Side-chain swaps in a nanobody designed against a bacterial amidase

The target is N-acetylmuramoyl-L-alanine amidase from Turicibacter bilis.

Target sequence: MNLQIALKLQKRLETKGYKVVMTRTDDTAISLINRTKLANKAKGDLLISIHQNSFKDSSVHGIEVFYNPGKETHDDQLANCIQEALINYTQAKDRHVRAVTNLVVIRESKMPACLIESAYLSNDTERELIQTKGYQDKVVTGIMEGIENFLNEQAKSS

Starting nanobody, numbered straight along its chain: QVQLQESGGGLVQAGGSLRLSCAASGGASSRHSMGWFRQAPGKEREFVAASNWYSSKTYYADSVRGRFTISRDNAKNTVYLEMNSLKPEDTAVYYCAATGGTAYGLKNPENADFWGQGTQVTVSS

The two are predicted to dock like this:
């Protein structure tokens, strides 16, 4: 599930001219572009981690995006841009963007980073939706639009 | 605790214009999406417009699209509603709302975390 969404996102970003480095195959952290060496020359490194959550209360559902608040890379803006686009395209429950300090992958990254909880697998409806091609395409479209909105806002600030 | 203060309401003739303001203060209010709702007598509170702090994206109810413009001054932590071509049907108490969530989510009043006290807009025919 996670891998299918990550591979769709990778393909669509590469079509738009981004260089994408996949870091994991089964609990995916996507570096949109692990271009630390290339980005020293080009700009645009982001780290996007895509997850699906589970909780013992099976009524819990919706999308949330986490960021680490202790960085100066505008991670809160990145997370909010992605969350908004995800809710727009999926119509999932808006669980808001959340600041967290316990997720090493987004805390220790040097670039703008966030972690997306795209569905609750413990919720029957969301587990069924996230397995469908149509819903996966909505999730991927939302992430892509959120990324592009964030990058456009950063360009206005420079 | 976020606090919201509306201003700018009043009486105006049909076809006229008004500008509403909502200043946010307290807590992490600069990191809140903000918007406007309105409630006419005997009717449900309805969404009007929303904006956010993290992008230029805005949302409008169909009934006001093209006539109303929402904008935000992040430095003043204030959201504005420019209302043009006003109609008697626009008569309502206008409420400012804020959420720690997204502006898209704010289209649903249940997602509003904070509300202003409201300002009356009356459009005479």
């Amino acid at each position: 599930m996670n891998l299918q969404i990550a591979l769709k996102l990778q393909k669509r970003l590469e079509t738009k001219g981004y260089k994408v480095v996949m870091t994991r195959t089964d609990d995916t952290a996507i570096s949109l572009i692990n271009r630390t060496k290339l980005a020293n020359k080009a700009k645009g490194d982001l780290l996007i981690s895509i997850h699906q959550n589970s909780f013992k209360d099976s009524s819990v559902h919706g999308i949330e995006v986490f960021y680490n608040p202790g960085k100066e890379t505008h991670d809160d803006q990145l997370a909010n841009c992605i969350q908004e686009a995800l809710i727009n395209y999926t119509q999932a429950k808006d669980r808001h963007v959340r600041a967290v300090t316990n997720l090493v992958v987004i805390r220790e990254s040097k670039m703008p980073a966030c972690l997306i909880e795209s569905a609750y697998l413990s919720n029957d409806t969301e587990r069924e939706l996230i397995q469908t091609k149509g819903y996966q395409d909505k999730v991927v479209t939302g992430i892509m639009e959120g990324i592009e909105n964030f990058l456009n806002e950063q360009a206005k600030s420079s | 605790q976020v606090q919201l203060q509306e201003s700018g309401g009043g009486l105006v003739q049909a076809g006229g214009s008004l500008r509403l303001s909502c200043a946010a203060s307290g807590g992490a209010s600069s990191r809140h999406s903000m918007g406007w709702f309105r409630q006419a007598p005997g009717k449900e509170r309805e969404f009007v417009a929303a904006s956010n702090w993290y992008s230029s994206k805005t949302y409008y109810a169909d009934s006001v699209r093209g006539r109303f413009t929402i904008s935000r001054d992040n430095a003043k932590n204030t959201v504005y509603l420019e209302m043009n071509s006003l109609k008697p049907e626009d008569t309502a108490v206008y409420y400012c709302a804020a959420t720690g969530g997204t502006a898209y989510g704010l289209k649903n009043p249940e997602n509003a975390d904070f509300w202003g006290q409201g300002t009356q807009v009356t459009v005479s025919s």

Every structure and every shift in binding here comes from computation, not from experiment.

1. We begin with Tyr54His, in the binder's CDR2 loop. The tyrosine lies against a helical stretch of the target at Gln77, Asn80, Cys81 and Glu84, hydrogen bonding to Glu84 and, through its backbone, to Gln77. The mutant scores far below the parent sequence. It cannot be placed reliably on the target, so we have no new contacts to inspect. A reasonable guess is that histidine's smaller, more polar ring covers this surface poorly.

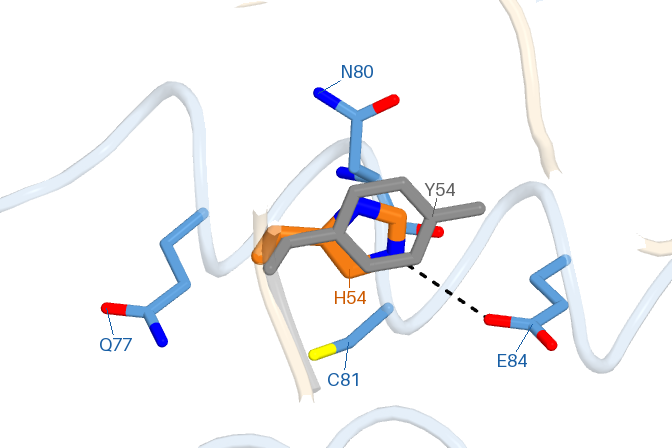
Tyr54His beside target Gln77, Asn80, Cys81 and Glu84, with the old side chain in gray, the new one in orange and target residues in blue. Throughout, dashed lines are the polar contacts of just the one model drawn; the text goes by what most predictions agree on, which may be fewer bonds.

2. Next is Tyr104Leu, in CDR3. This tyrosine rests on the target's Ile87, Asn88 and Gln91 and hydrogen bonds to Gln91, while its backbone bonds to Glu84. The swap is predicted to be harmless, but it brings no gain and we keep the tyrosine. Leucine preserves the backbone bond and touches Glu84, Ile87 and Asn88. The Gln91 bond goes, as does a backbone bond from binder Thr102 to target Asp94. Apparently, hydrophobic bulk does much of the job here.

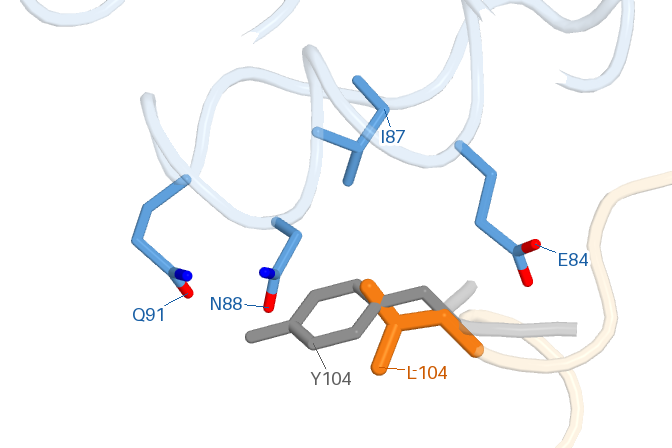
Tyr104Leu with target Glu84, Ile87, Asn88 and Gln91.

3. Ser56Asp changes a CDR2 serine that hydrogen bonds to the target's Glu153 and Lys156, with its backbone also engaging Glu153. This mutant ranks lower than the parent sequence, and its position on the target is uncertain. Aspartate could in principle pair with the lysine, but it probably repels the glutamate, and it cannot donate a hydrogen bond as serine's hydroxyl does.

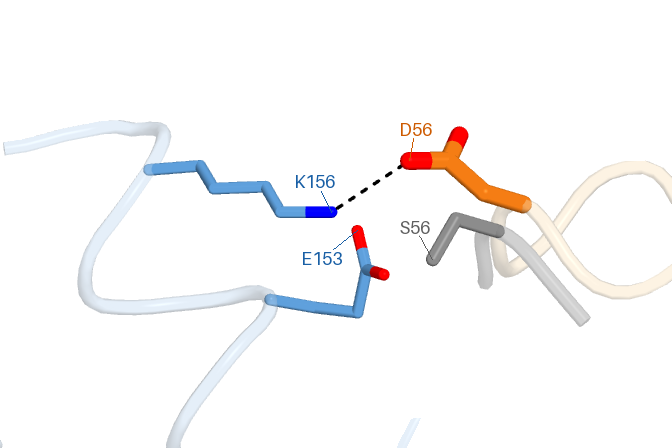
Ser56Asp near target Glu153 and Lys156.

4. Now consider Thr102Arg, in CDR3. The threonine sits against target Gln83 and Glu84, and both its backbone and its side chain hydrogen bond to Asp94, in a target loop. In silico, the mutant underperforms badly. No dependable complex emerges, but we can suspect that arginine, despite the acidic neighbors, is too long to reproduce the close fit of a compact hydroxyl residue.

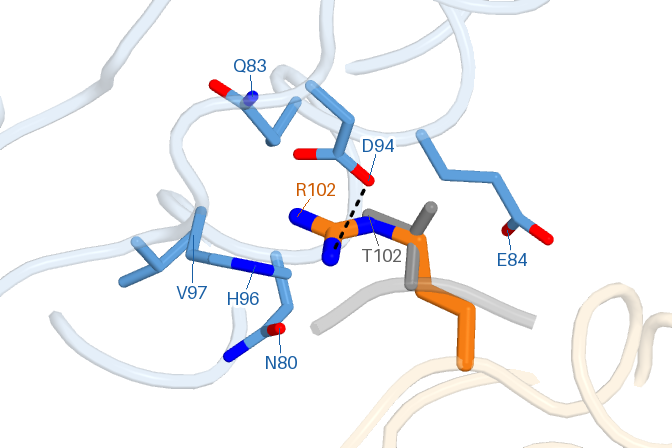
Thr102Arg among target Asn80, Gln83, Glu84, Asp94, His96 and Val97.

5. Gly105Ser adds a side chain to a CDR3 position that only grazes the target's Asp94. The mutant scores far above the parent sequence. Serine settles against Asp94 and hydrogen bonds to it; elsewhere, binder Arg31 gains a hydrogen bond to target Tyr67 and closer contact with Asp76. The likely benefit is a small donor placed right beside a carboxylate, though the Arg31 changes may contribute. We carry Ser105 forward in the new parent sequence.

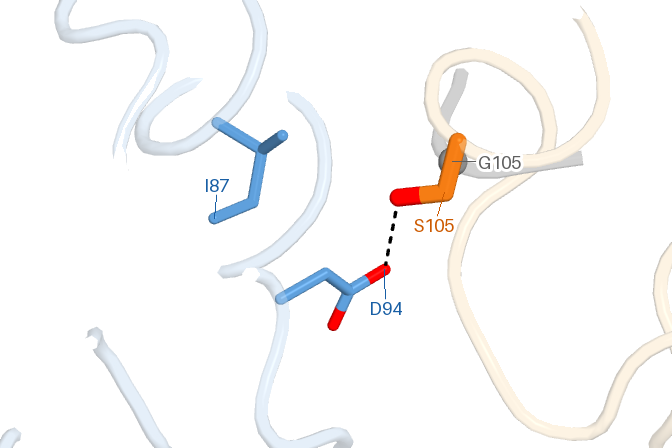
Gly105Ser with target Ile87 and Asp94.

6. Tyr104Arg replaces the CDR3 ring that covers target Ile87, Asn88 and Gln91. This swap is predicted to be very harmful. Arginine keeps the backbone bond to Glu84 and hydrogen bonds to Asn88 and Gln91, but the ring's snug contacts disappear. Binder Arg31 also gives up its recent gains, and binder Trp53 loses touch with target Asn80. Given that leucine is tolerated, polar bonds seem a poor substitute for a hydrophobic surface here.

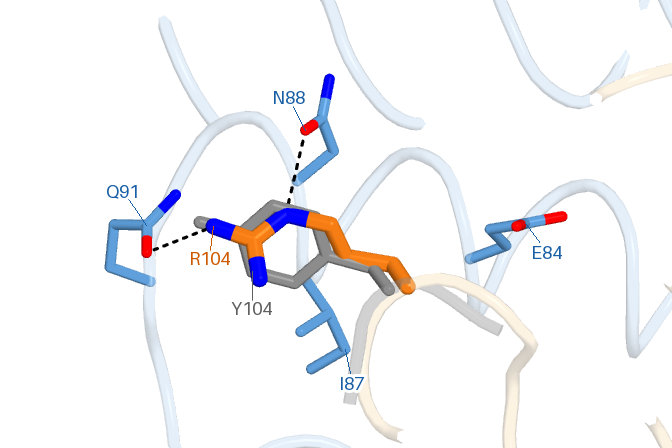
Tyr104Arg beside target Glu84, Ile87, Asn88 and Gln91.

7. Asn52Gln lengthens, by a single methylene, a CDR2 side chain that hydrogen bonds to the target's Glu84. The result ranks far lower than the parent sequence, with no trustworthy binding geometry. Because the amide group is unchanged, length is the natural suspect: there may be little room to spare next to Glu84.

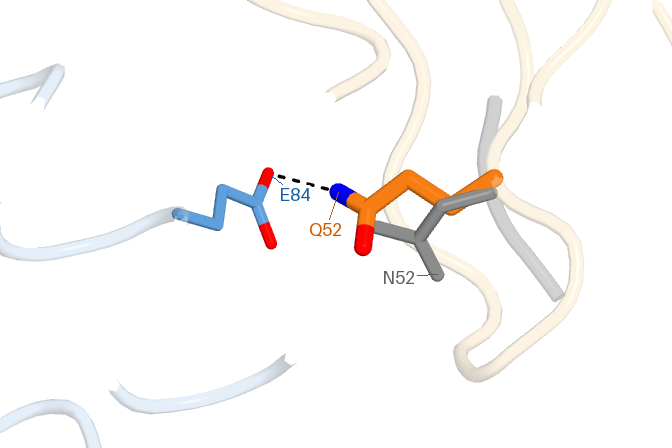
Asn52Gln and target Glu84.

8. At the same position, Asn52Lys trades the amide that bonds to target Glu84 for a positive charge. The mutant underperforms in silico. Lysine touches Glu84 but forms neither a hydrogen bond nor a salt bridge with it. Other contacts shift: binder Tyr54 exchanges its backbone bond to target Gln77 for a side-chain bond, and binder Arg31 loses its bond to target Tyr67. Again, a long side chain appears to fit awkwardly, even with a complementary charge.

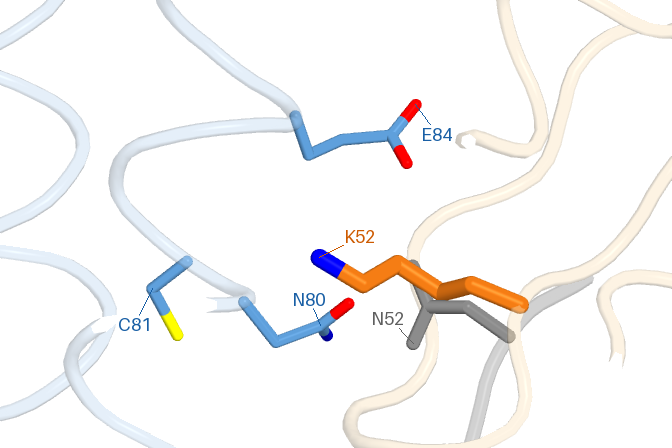
Asn52Lys with target Asn80, Cys81 and Glu84.

9. We move to CDR1 for His32Lys, where the histidine has no lasting contact with the target. This mutant outperforms the parent sequence in silico. Lysine hydrogen bonds to the backbone of Val97, in a target strand. The binder's Tyr54, Lys57 and Tyr59 pick up contacts with target Asp76, Glu84 and Asn88, respectively, while binder Arg31 lets go of Tyr67 and Asp76, salt bridge included. Lysine's reach plausibly supplies a new anchor, which together with these shifts outweighs the losses. Lys32 joins Ser105 in the parent sequence.

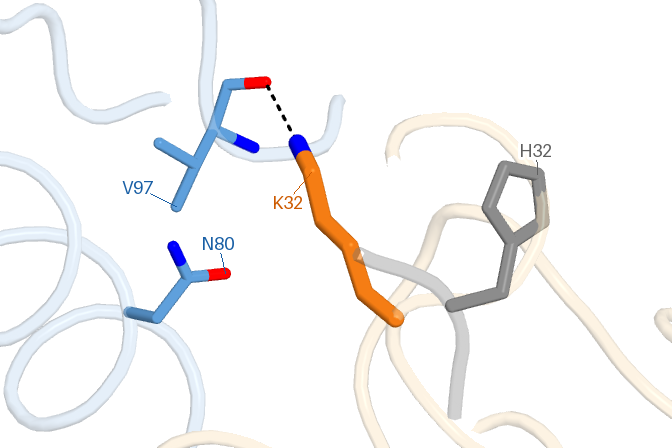
His32Lys near target Asn80 and Val97.

10. Tyr54Trp enlarges the CDR2 aromatic, which now lies along target Asp76, Gln77 and Asn80 with a backbone bond to Gln77. The swap is predicted to be harmful. Tryptophan keeps that bond, contacts Gln77, Asn80, Cys81 and Glu84, and hydrogen bonds to Glu84. However, binder Lys57, Tyr59 and Thr102 lose their respective contacts with target Glu84, Asn88 and Ile87. The bigger ring may seat itself at its neighbors' expense.

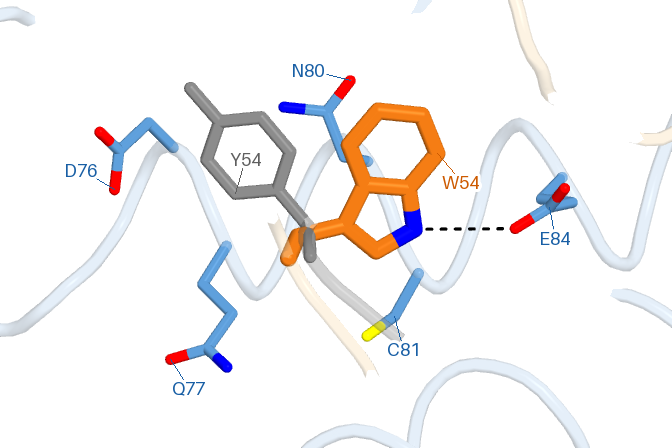
Tyr54Trp with target Asp76, Gln77, Asn80, Cys81 and Glu84.

11. Thr102Asp puts an acid in CDR3 where threonine touches the target's Gln83, Glu84, Ile87 and Asp94 and hydrogen bonds to Asp94. The mutant scores far below the parent sequence and yields no convincing complex. Aspartate is close to threonine in size, so the probable trouble is chemical: it removes a donor and brings negative charge near both Glu84 and Asp94.

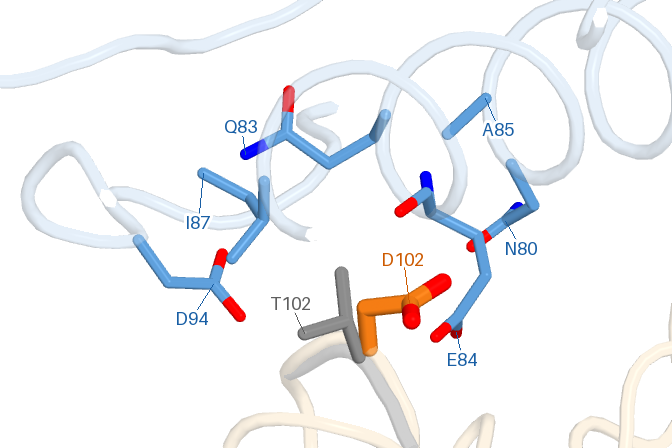
Tyr-free close-up of Thr102Asp laid onto the parent sequence's pose, with target Gln83, Glu84, Ile87 and Asp94.

12. With Tyr59Ala, a methyl group replaces a CDR2 ring that hydrogen bonds to target Glu84 and leans on Asn88. This one ranks far lower. Its placement is too uncertain to describe, but alanine is presumably too short to reach either partner. We cannot tell from this swap whether the ring or the hydroxyl matters more.

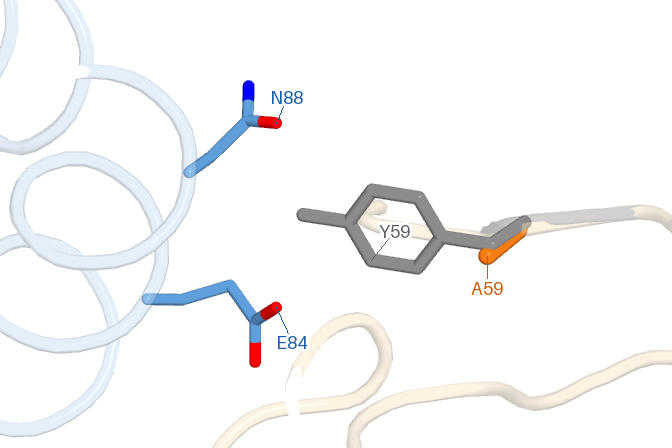
Tyr59Ala overlaid on the parent sequence's pose, with target Glu84 and Asn88.

13. Asn52Ser shortens the CDR2 asparagine, which in the current parent sequence only brushes target Asn80 and Glu84. The two designs score about level, and Asn52 stays. Serine makes just a glancing contact with Glu84. Taken with glutamine and lysine, this suggests that staying small matters more here than making a particular bond.

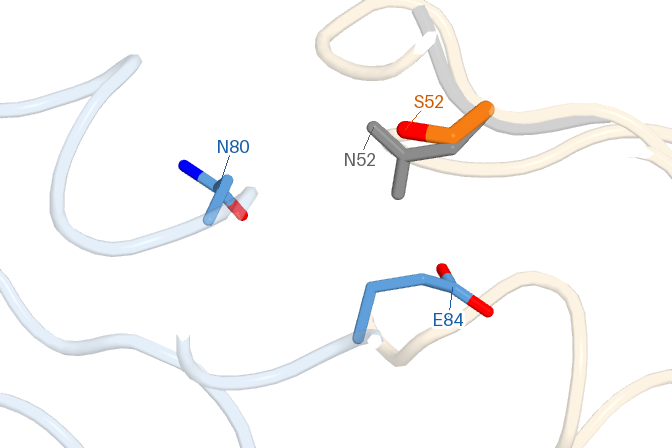
Asn52Ser beside target Asn80 and Glu84.

14. Tyr104Arg returns, now with Lys32 present. The CDR3 tyrosine still covers target Ile87, Asn88 and Gln91 and hydrogen bonds to Gln91. The mutant scores below the parent sequence. This time arginine lies against Ile87 and Asn88 and retains the backbone bond to Glu84, but loses Gln91. Leucine gives up Gln91 without penalty, so the cost more likely comes from setting a flexible, charged group beside the nonpolar Ile87.

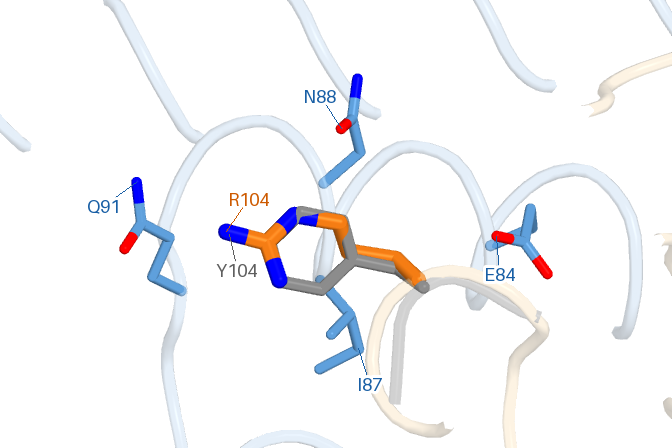
Tyr104Arg with target Glu84, Ile87, Asn88 and Gln91.

15. Next door in CDR3, Ala103His alters a residue whose backbone hydrogen bonds to the target's Glu84. The prediction is that this swap is very harmful, and the binder finds no well-defined position on the target. Histidine has the same backbone, so its ring may simply keep the loop from approaching Glu84 closely enough.

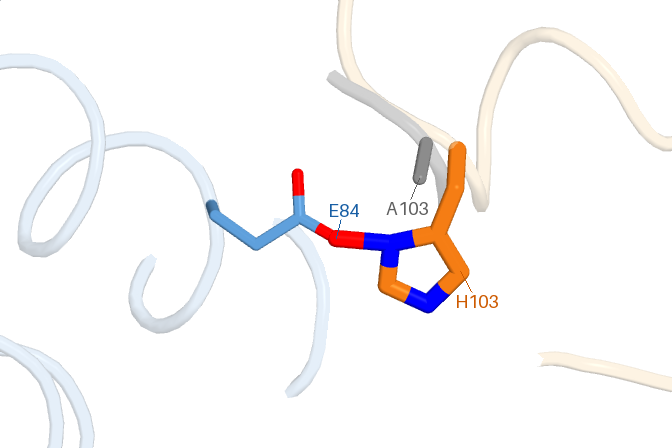
Ala103His and target Glu84.

16. Lys57Tyr exchanges a CDR2 lysine that rests against target Glu84 for an aromatic residue. In silico, it underperforms the parent sequence. Yet tyrosine touches the target's Glu84, Ala85 and Asn149 and hydrogen bonds to Glu145, so the contacts do not explain the result. One possibility is that lysine's positive charge is worth more on this acidic surface.

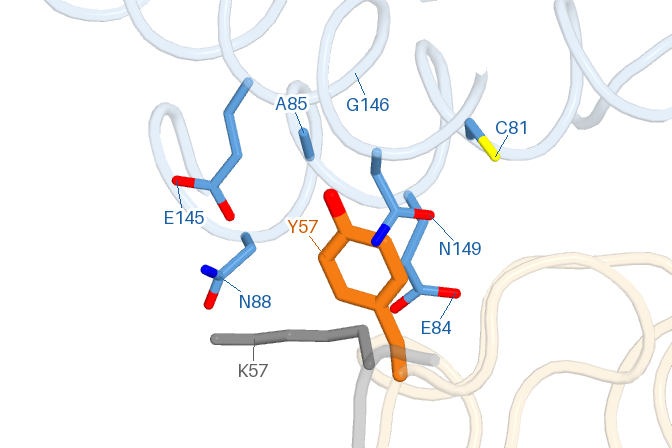
Lys57Tyr among target residues including Glu84, Ala85, Glu145 and Asn149.

17. Tyr54His comes up again, now alongside Lys32 and Ser105. Here the CDR2 tyrosine contacts target Asp76, Gln77 and Asn80, and its backbone bonds to Gln77. The mutant ranks far lower than the parent sequence, once more without a reliable placement. Since Tyr54 no longer bonds to Glu84 in this background, the penalty more plausibly reflects the fit of its ring against the helix.

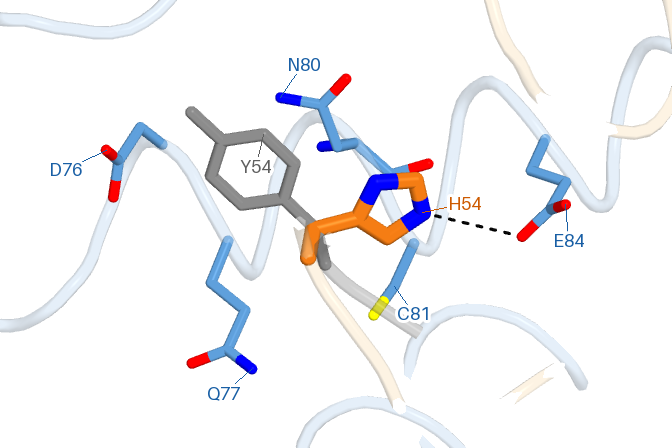
Tyr54His with target Asp76, Gln77, Asn80, Cys81 and Glu84.

The best design overall carries Gly105Ser and His32Lys. It ranks far higher than the starting nanobody, and its interface is predicted with confidence.

Final sequence: QVQLQESGGGLVQAGGSLRLSCAASGGASSRKSMGWFRQAPGKEREFVAASNWYSSKTYYADSVRGRFTISRDNAKNTVYLEMNSLKPEDTAVYYCAATGGTAYSLKNPENADFWGQGTQVTVSS

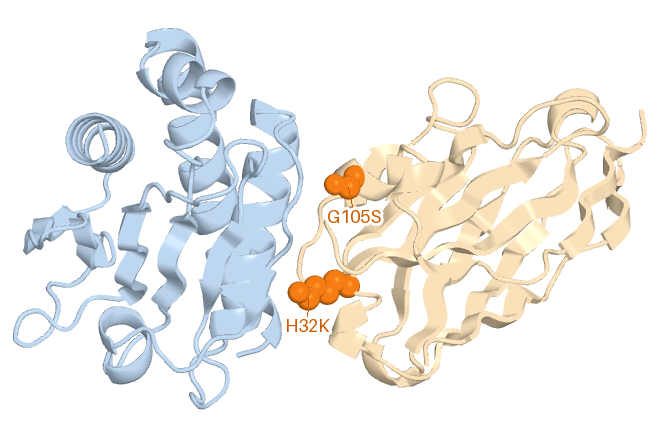
The whole final complex, with the target in pale blue, the binder in pale orange and the side chains from His32Lys and Gly105Ser as orange spheres.

So what does this target want? The predictions favor a binder that offers hydrogen bond donors to its acidic residues and well-fitted rings to its helical surface. Target Glu84 is central, accepting bonds from binder Tyr59 and the backbones of Ala103 and Tyr104, with Lys57 alongside. Short hydroxyl side chains serve the outlying acids: binder Thr102 and Ser105 at target Asp94, and binder Ser56 at target Glu153. A long donor, binder Lys32, reaches the target backbone at Val97.

Among the binder's bulky positions, the predictions favor tyrosine at 54 and 59, and a hydrophobic side chain, tyrosine or leucine, at 104. They argue against acids at 56 and 102, arginine at 102 and 104, larger residues at 52 and 103, histidine or tryptophan at 54, and alanine at 59. They also prefer lysine to tyrosine at 57, a reminder that extra contacts alone need not improve predicted binding.